# Designing a minibinder against a DUF4440 protein

The target is a DUF4440 domain-containing protein from *Microbacterium testaceum*.

Target sequence: MDTEAAWAAERALLRPDVRHDETALRTLLAPDFREFGQSGRAYDRNQMIAALLVSPGEDVPIHLSEQTTLPLGPDTVLLTYLLSHDGRLSRRSSVWRCADGEPRLVFHQGTSVGG

Starting binder: MTKEEKAIKELKEVDKKFIKDLVFLFKAAKKNKDLVTEEILKEQLEEIGDEHGFKTYEIIKKYLQ

Co-folded model of the target and the binder:
Amino acid sequence: MDTEAAWAAERALLRPDVRHDETALRTLLAPDFREFGQSGRAYDRNQMIAALLVSPGEDVPIHLSEQTTLPLGPDTVLLTYLLSHDGRLSRRSSVWRCADGEPRLVFHQGTSVGG
Amino acid sequence: MTKEEKAIKELKEVDKKFIKDLVFLFKAAKKNKDLVTEEILKEQLEEIGDEHGFKTYEIIKKYLQ
Repeated sequence: MDTEAAWAAERALLRPDVRHDETALRTLLAPDFREFGQSGRAYDRNQMIAALLVSPGEDVPIHLSEQTTLPLGPDTVLLTYLLSHDGRLSRRSSVWRCADGEPRLVFHQGTSVGG
Repeated sequence: MTKEEKAIKELKEVDKKFIKDLVFLFKAAKKNKDLVTEEILKEQLEEIGDEHGFKTYEIIKKYLQ
């Protein structure tokens, strides 16, 4: 398992150019991908791609901190981190499967910090 | 520059961003019509509106004090 590949893929998904590229998104998101959004809405792969493709890009710098990496199995890793952008904080968790050396995001959830 | 002039200048920039975001939403939804449901479009419009309202409030609060 290459956990550095999982972190590189996670950071790629934070880039506006990747978030607006349907082909890249279909490469990075697993067919069985699920996300729970901060509003409580559940997204599958197609719904998440649609949401990202129509979400305006932000020119505000982002910063990751408090990164942890937790192996869940021989090809599966949980990443957690604190994301800061535009004065807003959220805690993020992502489960990546890297079975054939290509990381695929299986699950993501973000939770707003403070309020 | 007066407080009022500074506030107006900043509000104009917030409005420019808002319009840019709406134009992006319209174009992106049109380009991706096979994927974008009414619900996804509505959610994104709400997000754009909430950000605009928040930025506007912050400017008003900044220059009322």

Every structure and outcome here is a computed prediction, with no lab measurement behind it.

## Candidate 1: I48V

Problem: What does trimming an isoleucine in the binder's second helix do?

Solution: I48V is predicted to be beneficial. Valine rests against target P56, just as isoleucine did. Elsewhere, binder I40 gains contact with target Q47, binder Q44 shifts from target S55 to A51, and binder F54 meets target R88, while binder L25 eases off target V54. The smaller side chain may let the helix settle more closely. This candidate becomes the parent.

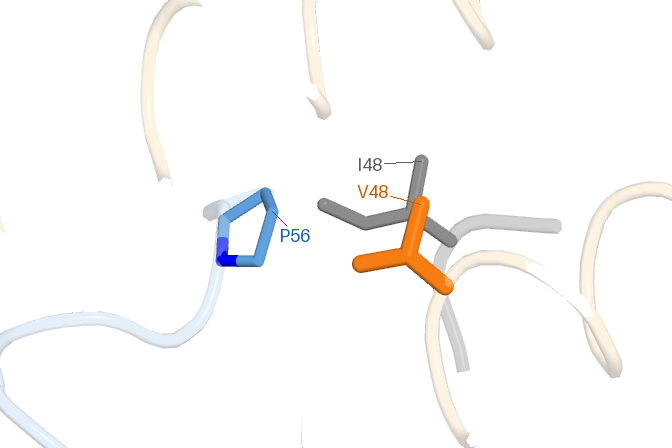
I48V beside target P56, with the old side chain in gray, the new one in orange and target residues in blue. Throughout, dashed lines are the polar contacts of just the one model drawn; some don't hold up in repeat predictions, and the text doesn't count them.

## Candidate 2: I40M+E43D

Problem: How does the second helix respond to a more flexible hydrophobic residue and a shorter acid?

Solution: I40M+E43D is predicted to be strongly deleterious. Binder I40 nestled among target Y43, Q47, A50 and A51, whereas methionine keeps only Q47 and A50. Aspartate retains the salt bridge to target R41 but loses glutamate's packing there and its hydrogen bond to target Y43. Both substitutions thin out the same patch, so either could be responsible. The parent stays.

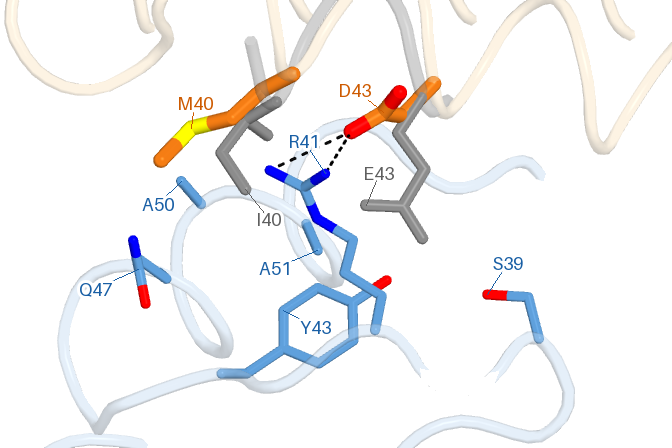
I40M+E43D with target S39, R41, Y43, Q47, A50 and A51.

## Candidate 3: A28P+E43R

Problem: What follows from a proline in the first helix and a charge reversal in the second?

Solution: The pair is predicted to be highly deleterious and is dropped. Binder A28 sat against target V54, but proline only grazes target L53 and may distort its own helix. Arginine at binder position 43 touches target Y43 and hydrogen-bonds to the backbone of target A42, yet it replaces a salt bridge with like charges at target R41. Both are plausible causes, and this candidate cannot separate them.

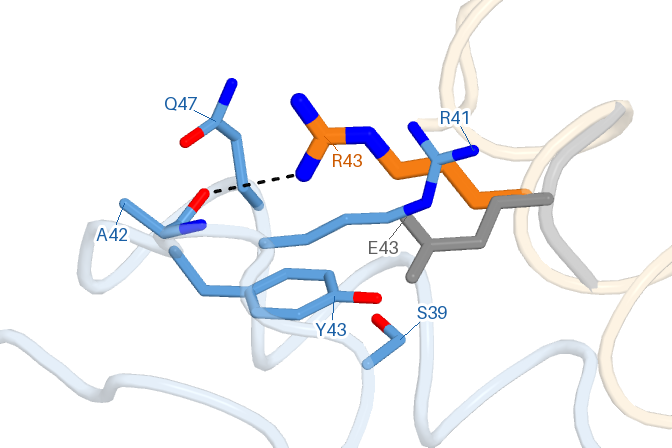
E43R with target S39, R41, A42, Y43 and Q47.

## Candidate 4: L25M+F26W

Problem: What happens when neighboring hydrophobic residues in the first helix are both replaced?

Solution: L25M+F26W is predicted to be beneficial. Binder L25 only brushed target V54, while the longer, unbranched methionine lies against target P56. Neither aromatic residue at binder position 26 makes lasting contact with the target, and the salt bridge from binder K55 to target D86 disappears. Methionine offers the more visible explanation, but neither substitution is tested alone. Both carry forward with I48V in the new parent.

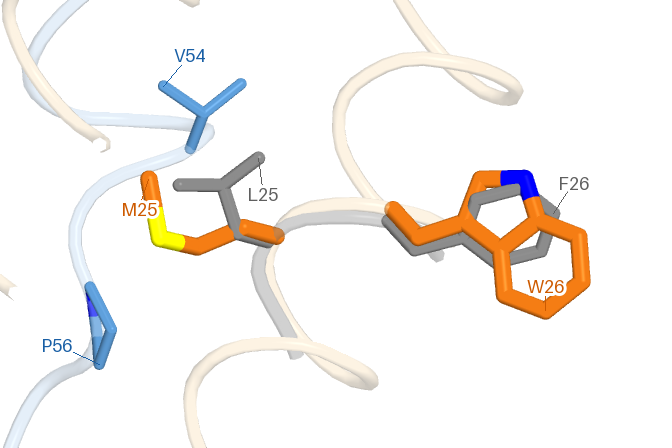
L25M+F26W with target V54 and P56.

## Candidate 5: V36I

Problem: What does an extra methyl group do in the loop between the binder's helices?

Solution: The effect of V36I is predicted to be deleterious. Isoleucine touches target A50 and V54, as valine did. Binder M25 even gains contact with target V54, and binder K55 pairs with target D86 again. These contacts do not explain the setback, and the parent keeps its valine.

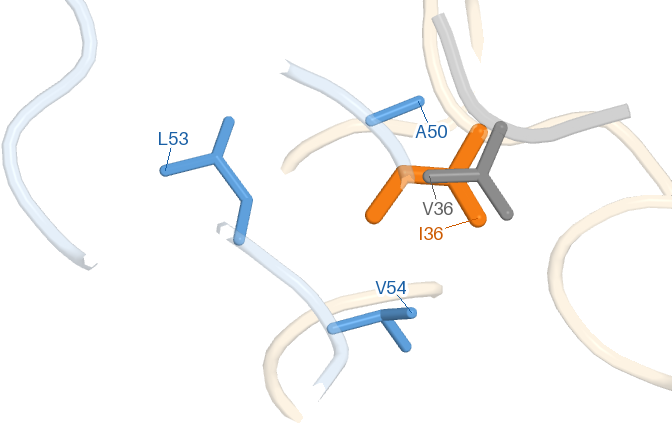
V36I with target A50, L53 and V54.

## Candidate 6: N32Y+V36I

Problem: How does the same isoleucine fare alongside a tyrosine in that loop?

Solution: Together they are predicted to be neutral. Binder N32 touched target L53, and the larger tyrosine reaches E22 as well. Binder I36 stays on target A50 and V54, while binder K17 stops packing against target E58. Since V36I alone was unfavorable, tyrosine appears to offset it, perhaps through its broader contact. Neither substitution is kept.

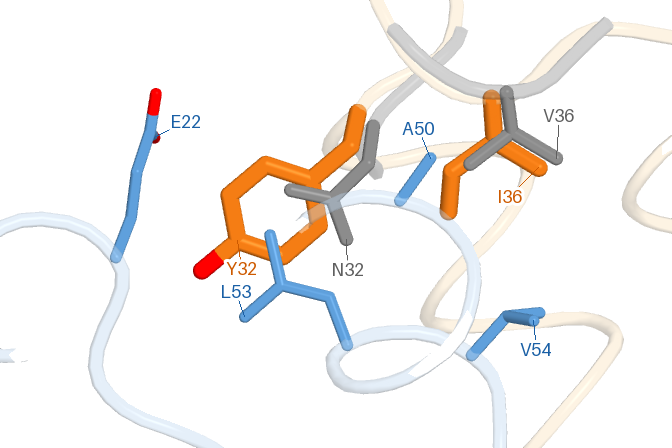
N32Y+V36I with target E22, A50, L53 and V54.

## Candidate 7: E51R+F54I

Problem: What comes of reversing a charge and removing an aromatic ring farther along the second helix?

Solution: E51R+F54I is predicted to be severely deleterious. In the parent, binder E51 forms a salt bridge with target R88, and binder F54 leans against the same residue. The candidate has no reliably modelled binding position, so its contacts are unknown. Repulsion between arginines is a reasonable guess, though losing the ring could also matter. The parent is retained.

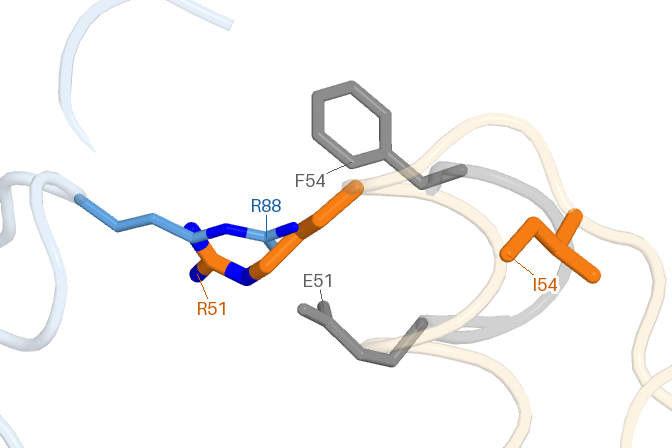
E51R+F54I laid onto the parent's pose, with target R88.

## Candidate 8: N32Y+T56A

Problem: How does the loop tyrosine combine with an alanine in the second helix?

Solution: The prediction for N32Y+T56A is neutral. Tyrosine touches target L53, as asparagine did, and binder position 56 has no persistent target contact with either side chain. Binder M25 picks up target V54, while binder E43 loses its hydrogen bond to target Y43. These shifts bring no net advantage, so the parent stands.

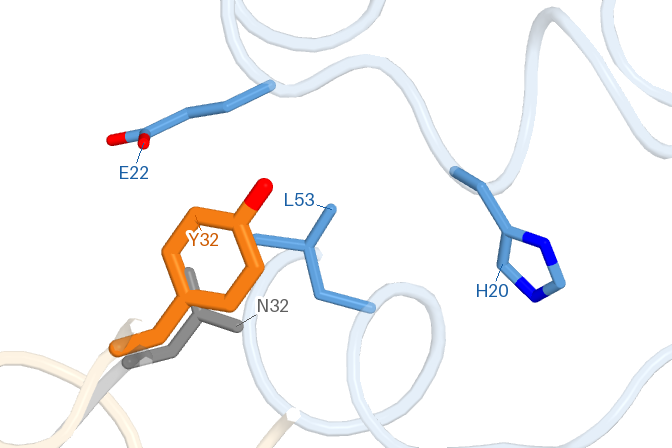
N32Y with target H20, E22 and L53.

## Candidate 9: N32Y

Problem: What does the loop tyrosine do by itself?

Solution: Alone, N32Y is predicted to be neutral. It preserves the contact with target L53, without the steady E22 contact seen alongside V36I. Binder M25 gains target V54 and binder K55 bridges to target D86, to no evident benefit. Target L53 seems equally well served by a small amide or a large ring, and the parent keeps N32.

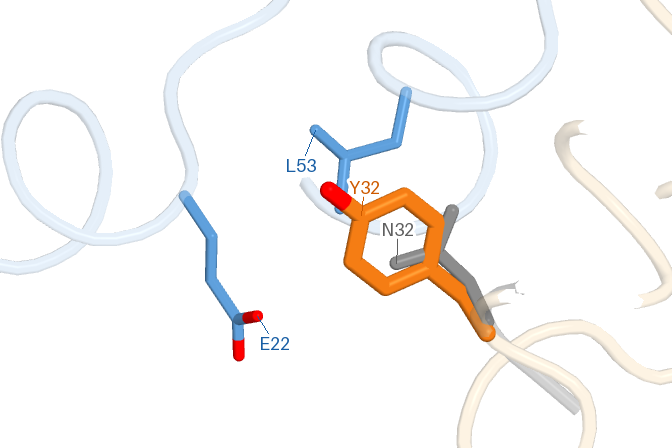
N32Y with target E22 and L53.

## Candidate 10: F54E

Problem: What happens when the second helix's phenylalanine becomes an acid?

Solution: F54E is predicted to be neutral and is not adopted. Phenylalanine lay against target R88, and glutamate forms a salt bridge with it instead. Arginine's flat, positively charged end can partner either a ring or a carboxylate, which may explain the even trade. The ring is evidently replaceable, shifting suspicion in candidate 7 toward E51R without clearing F54I.

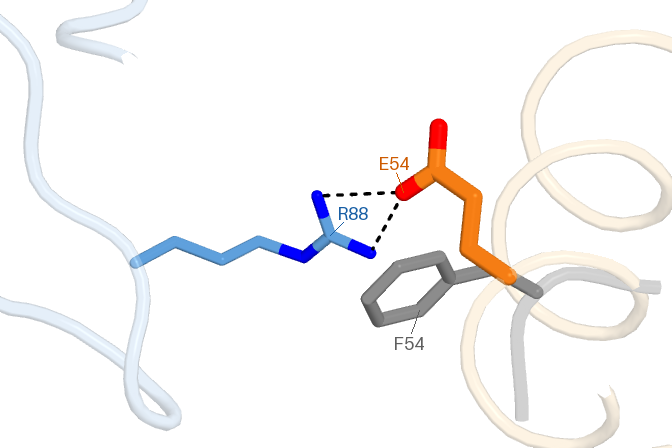
F54E with target R88.

## Candidate 11: D50G

Problem: What is the effect of a glycine in place of an aspartate within the second helix?

Solution: A strongly deleterious effect is predicted for D50G. Binder D50 has no steady contact with the target, yet the candidate cannot be placed with confidence. Glycine makes the backbone more flexible and often destabilizes helices, so it may unsettle the stretch that presents binder E51 and F54 to target R88. The parent keeps D50.

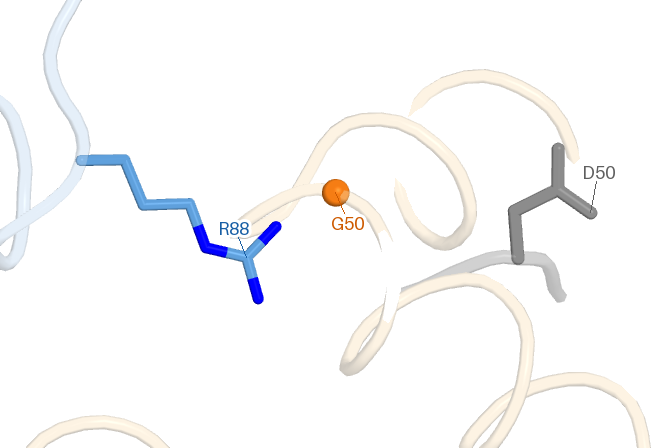
D50G laid onto the parent's pose, with target R88.

## Candidate 12: E39D

Problem: How does shortening an acid near the start of the second helix play out?

Solution: E39D is predicted to be neutral. Binder E39 both packs against target R41 and forms a salt bridge with it. Aspartate gives up the packing but keeps the bridge, suggesting that the extra length adds little here. The parent is unchanged.

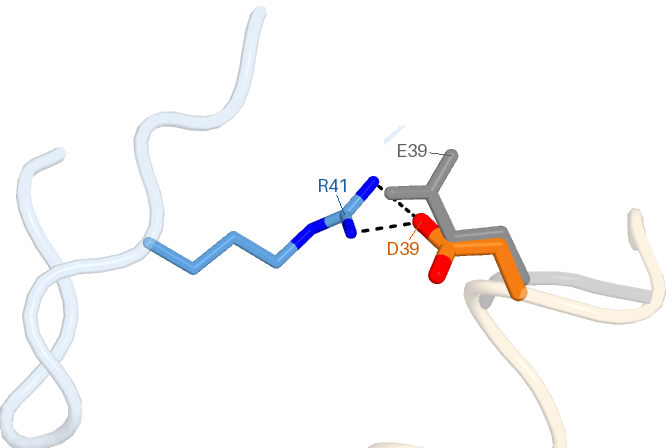
E39D with target R41.

## Candidate 13: Q44P

Problem: What does a proline do in the middle of the second helix?

Solution: Q44P comes out as neutral in the prediction. Glutamine touched target A51 and V54, and proline keeps only V54. Binder E39 stops packing on target R41, binder E43 loses its salt bridge to R41, and binder E51 loses its bridge to target R88 while nearing the like-charged target E58. The contacts do not explain why this is tolerated, especially as proline usually disrupts helices. Q44 stays.

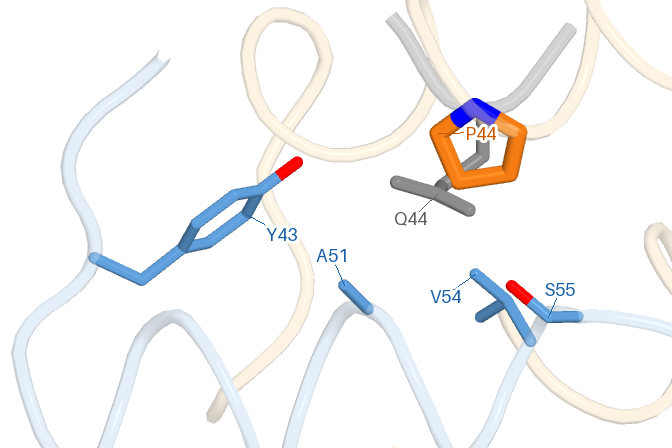
Q44P with target Y43, A51, V54 and S55.

## Candidate 14: E38D

Problem: What happens when binder E38, early in the second helix, is shortened?

Solution: This substitution is predicted to be neutral. Neither acid holds a contact with the target, and the charge is preserved, which probably accounts for the result. Binder K55 regains its salt bridge to target D86, while binder K17 loses its packing on target E58. The parent remains.

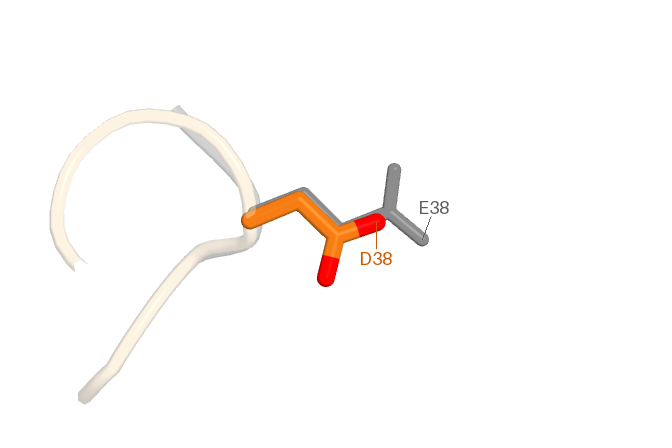
E38D, with no target residue close enough to be drawn.

## Candidate 15: I8E

Problem: What does a charge do in place of an isoleucine early in the first helix?

Solution: I8E is predicted to be highly deleterious and is set aside. Binder I8 makes no lasting target contact, but with glutamate there, no dependable binding arrangement emerges. Isoleucine may help hold the binder's own hydrophobic core together, where a charge would be costly. That would make the harm indirect.

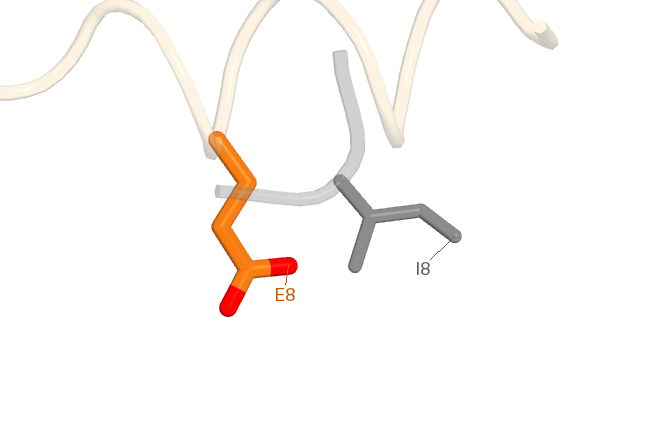
I8E laid onto the parent's pose, with no target residue close enough to be drawn.

## Candidate 16: E51S

Problem: How does the binder fare with a small, uncharged residue at position 51?

Solution: E51S is predicted to be severely deleterious, leaving the parent in place. Serine cannot reproduce glutamate's salt bridge to target R88, and the modelled placement becomes uncertain, as it did with E51R+F54I. Simply removing the acid may therefore be enough to do harm. However, Q44P lost that bridge without penalty, so glutamate's overall charge or support for the helix may also matter.

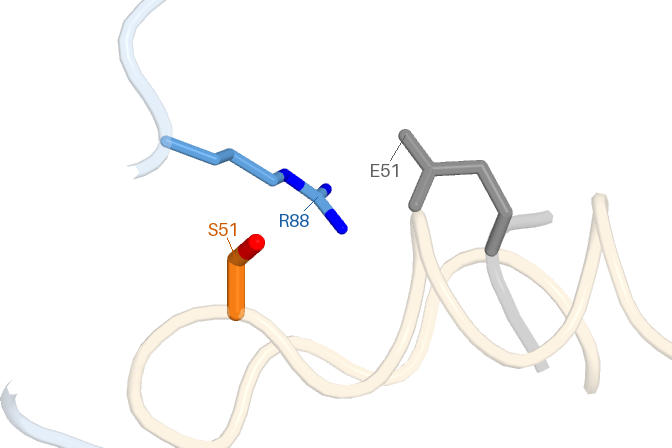
E51S laid onto the parent's pose, with target R88.

## The resulting design

The best design is candidate 4, carrying L25M+F26W+I48V. It is predicted to improve on the start, and its interface is modelled with confidence.

Final binder: MTKEEKAIKELKEVDKKFIKDLVFMWKAAKKNKDLVTEEILKEQLEEVGDEHGFKTYEIIKKYLQ

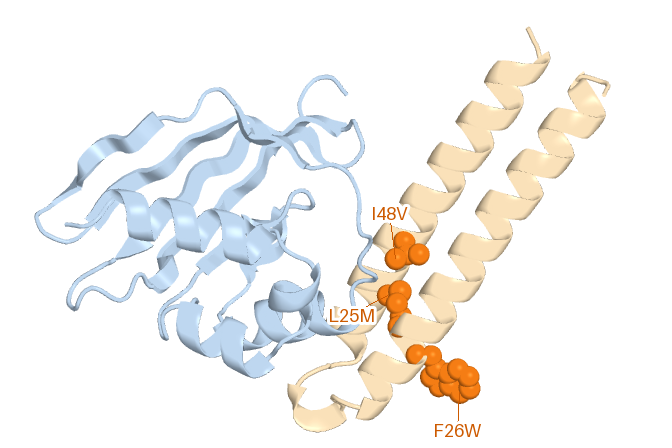
The whole final complex, with the target in pale blue, the binder in pale orange and side chains that differ from the start as orange spheres.

## What this target wants

The predictions favor close, largely hydrophobic packing on target A50 through P56. Binder F24, A28 and V36 cover target V54, binder F24, M25 and V48 meet target P56, and binder I40 spans target Y43, Q47, A50 and A51. Valine is preferred to isoleucine at binder position 48, and at 36 when changed alone. M25 is supported only together with W26.

They also favor acids facing the target's arginines: binder E39 and E43 at R41, and binder E51 at R88. The evidence is clearest for keeping E51, while that for I40, E43 and A28 comes from paired substitutions. There is room for aspartate at binder position 39, glutamate at 54 and tyrosine at 32.

The predictions argue against serine at binder position 51 and, less directly, against arginine at 43 or 51. They also disfavor glycine at 50 and glutamate at 8, positions that lack steady target contacts but may support the binder's fold.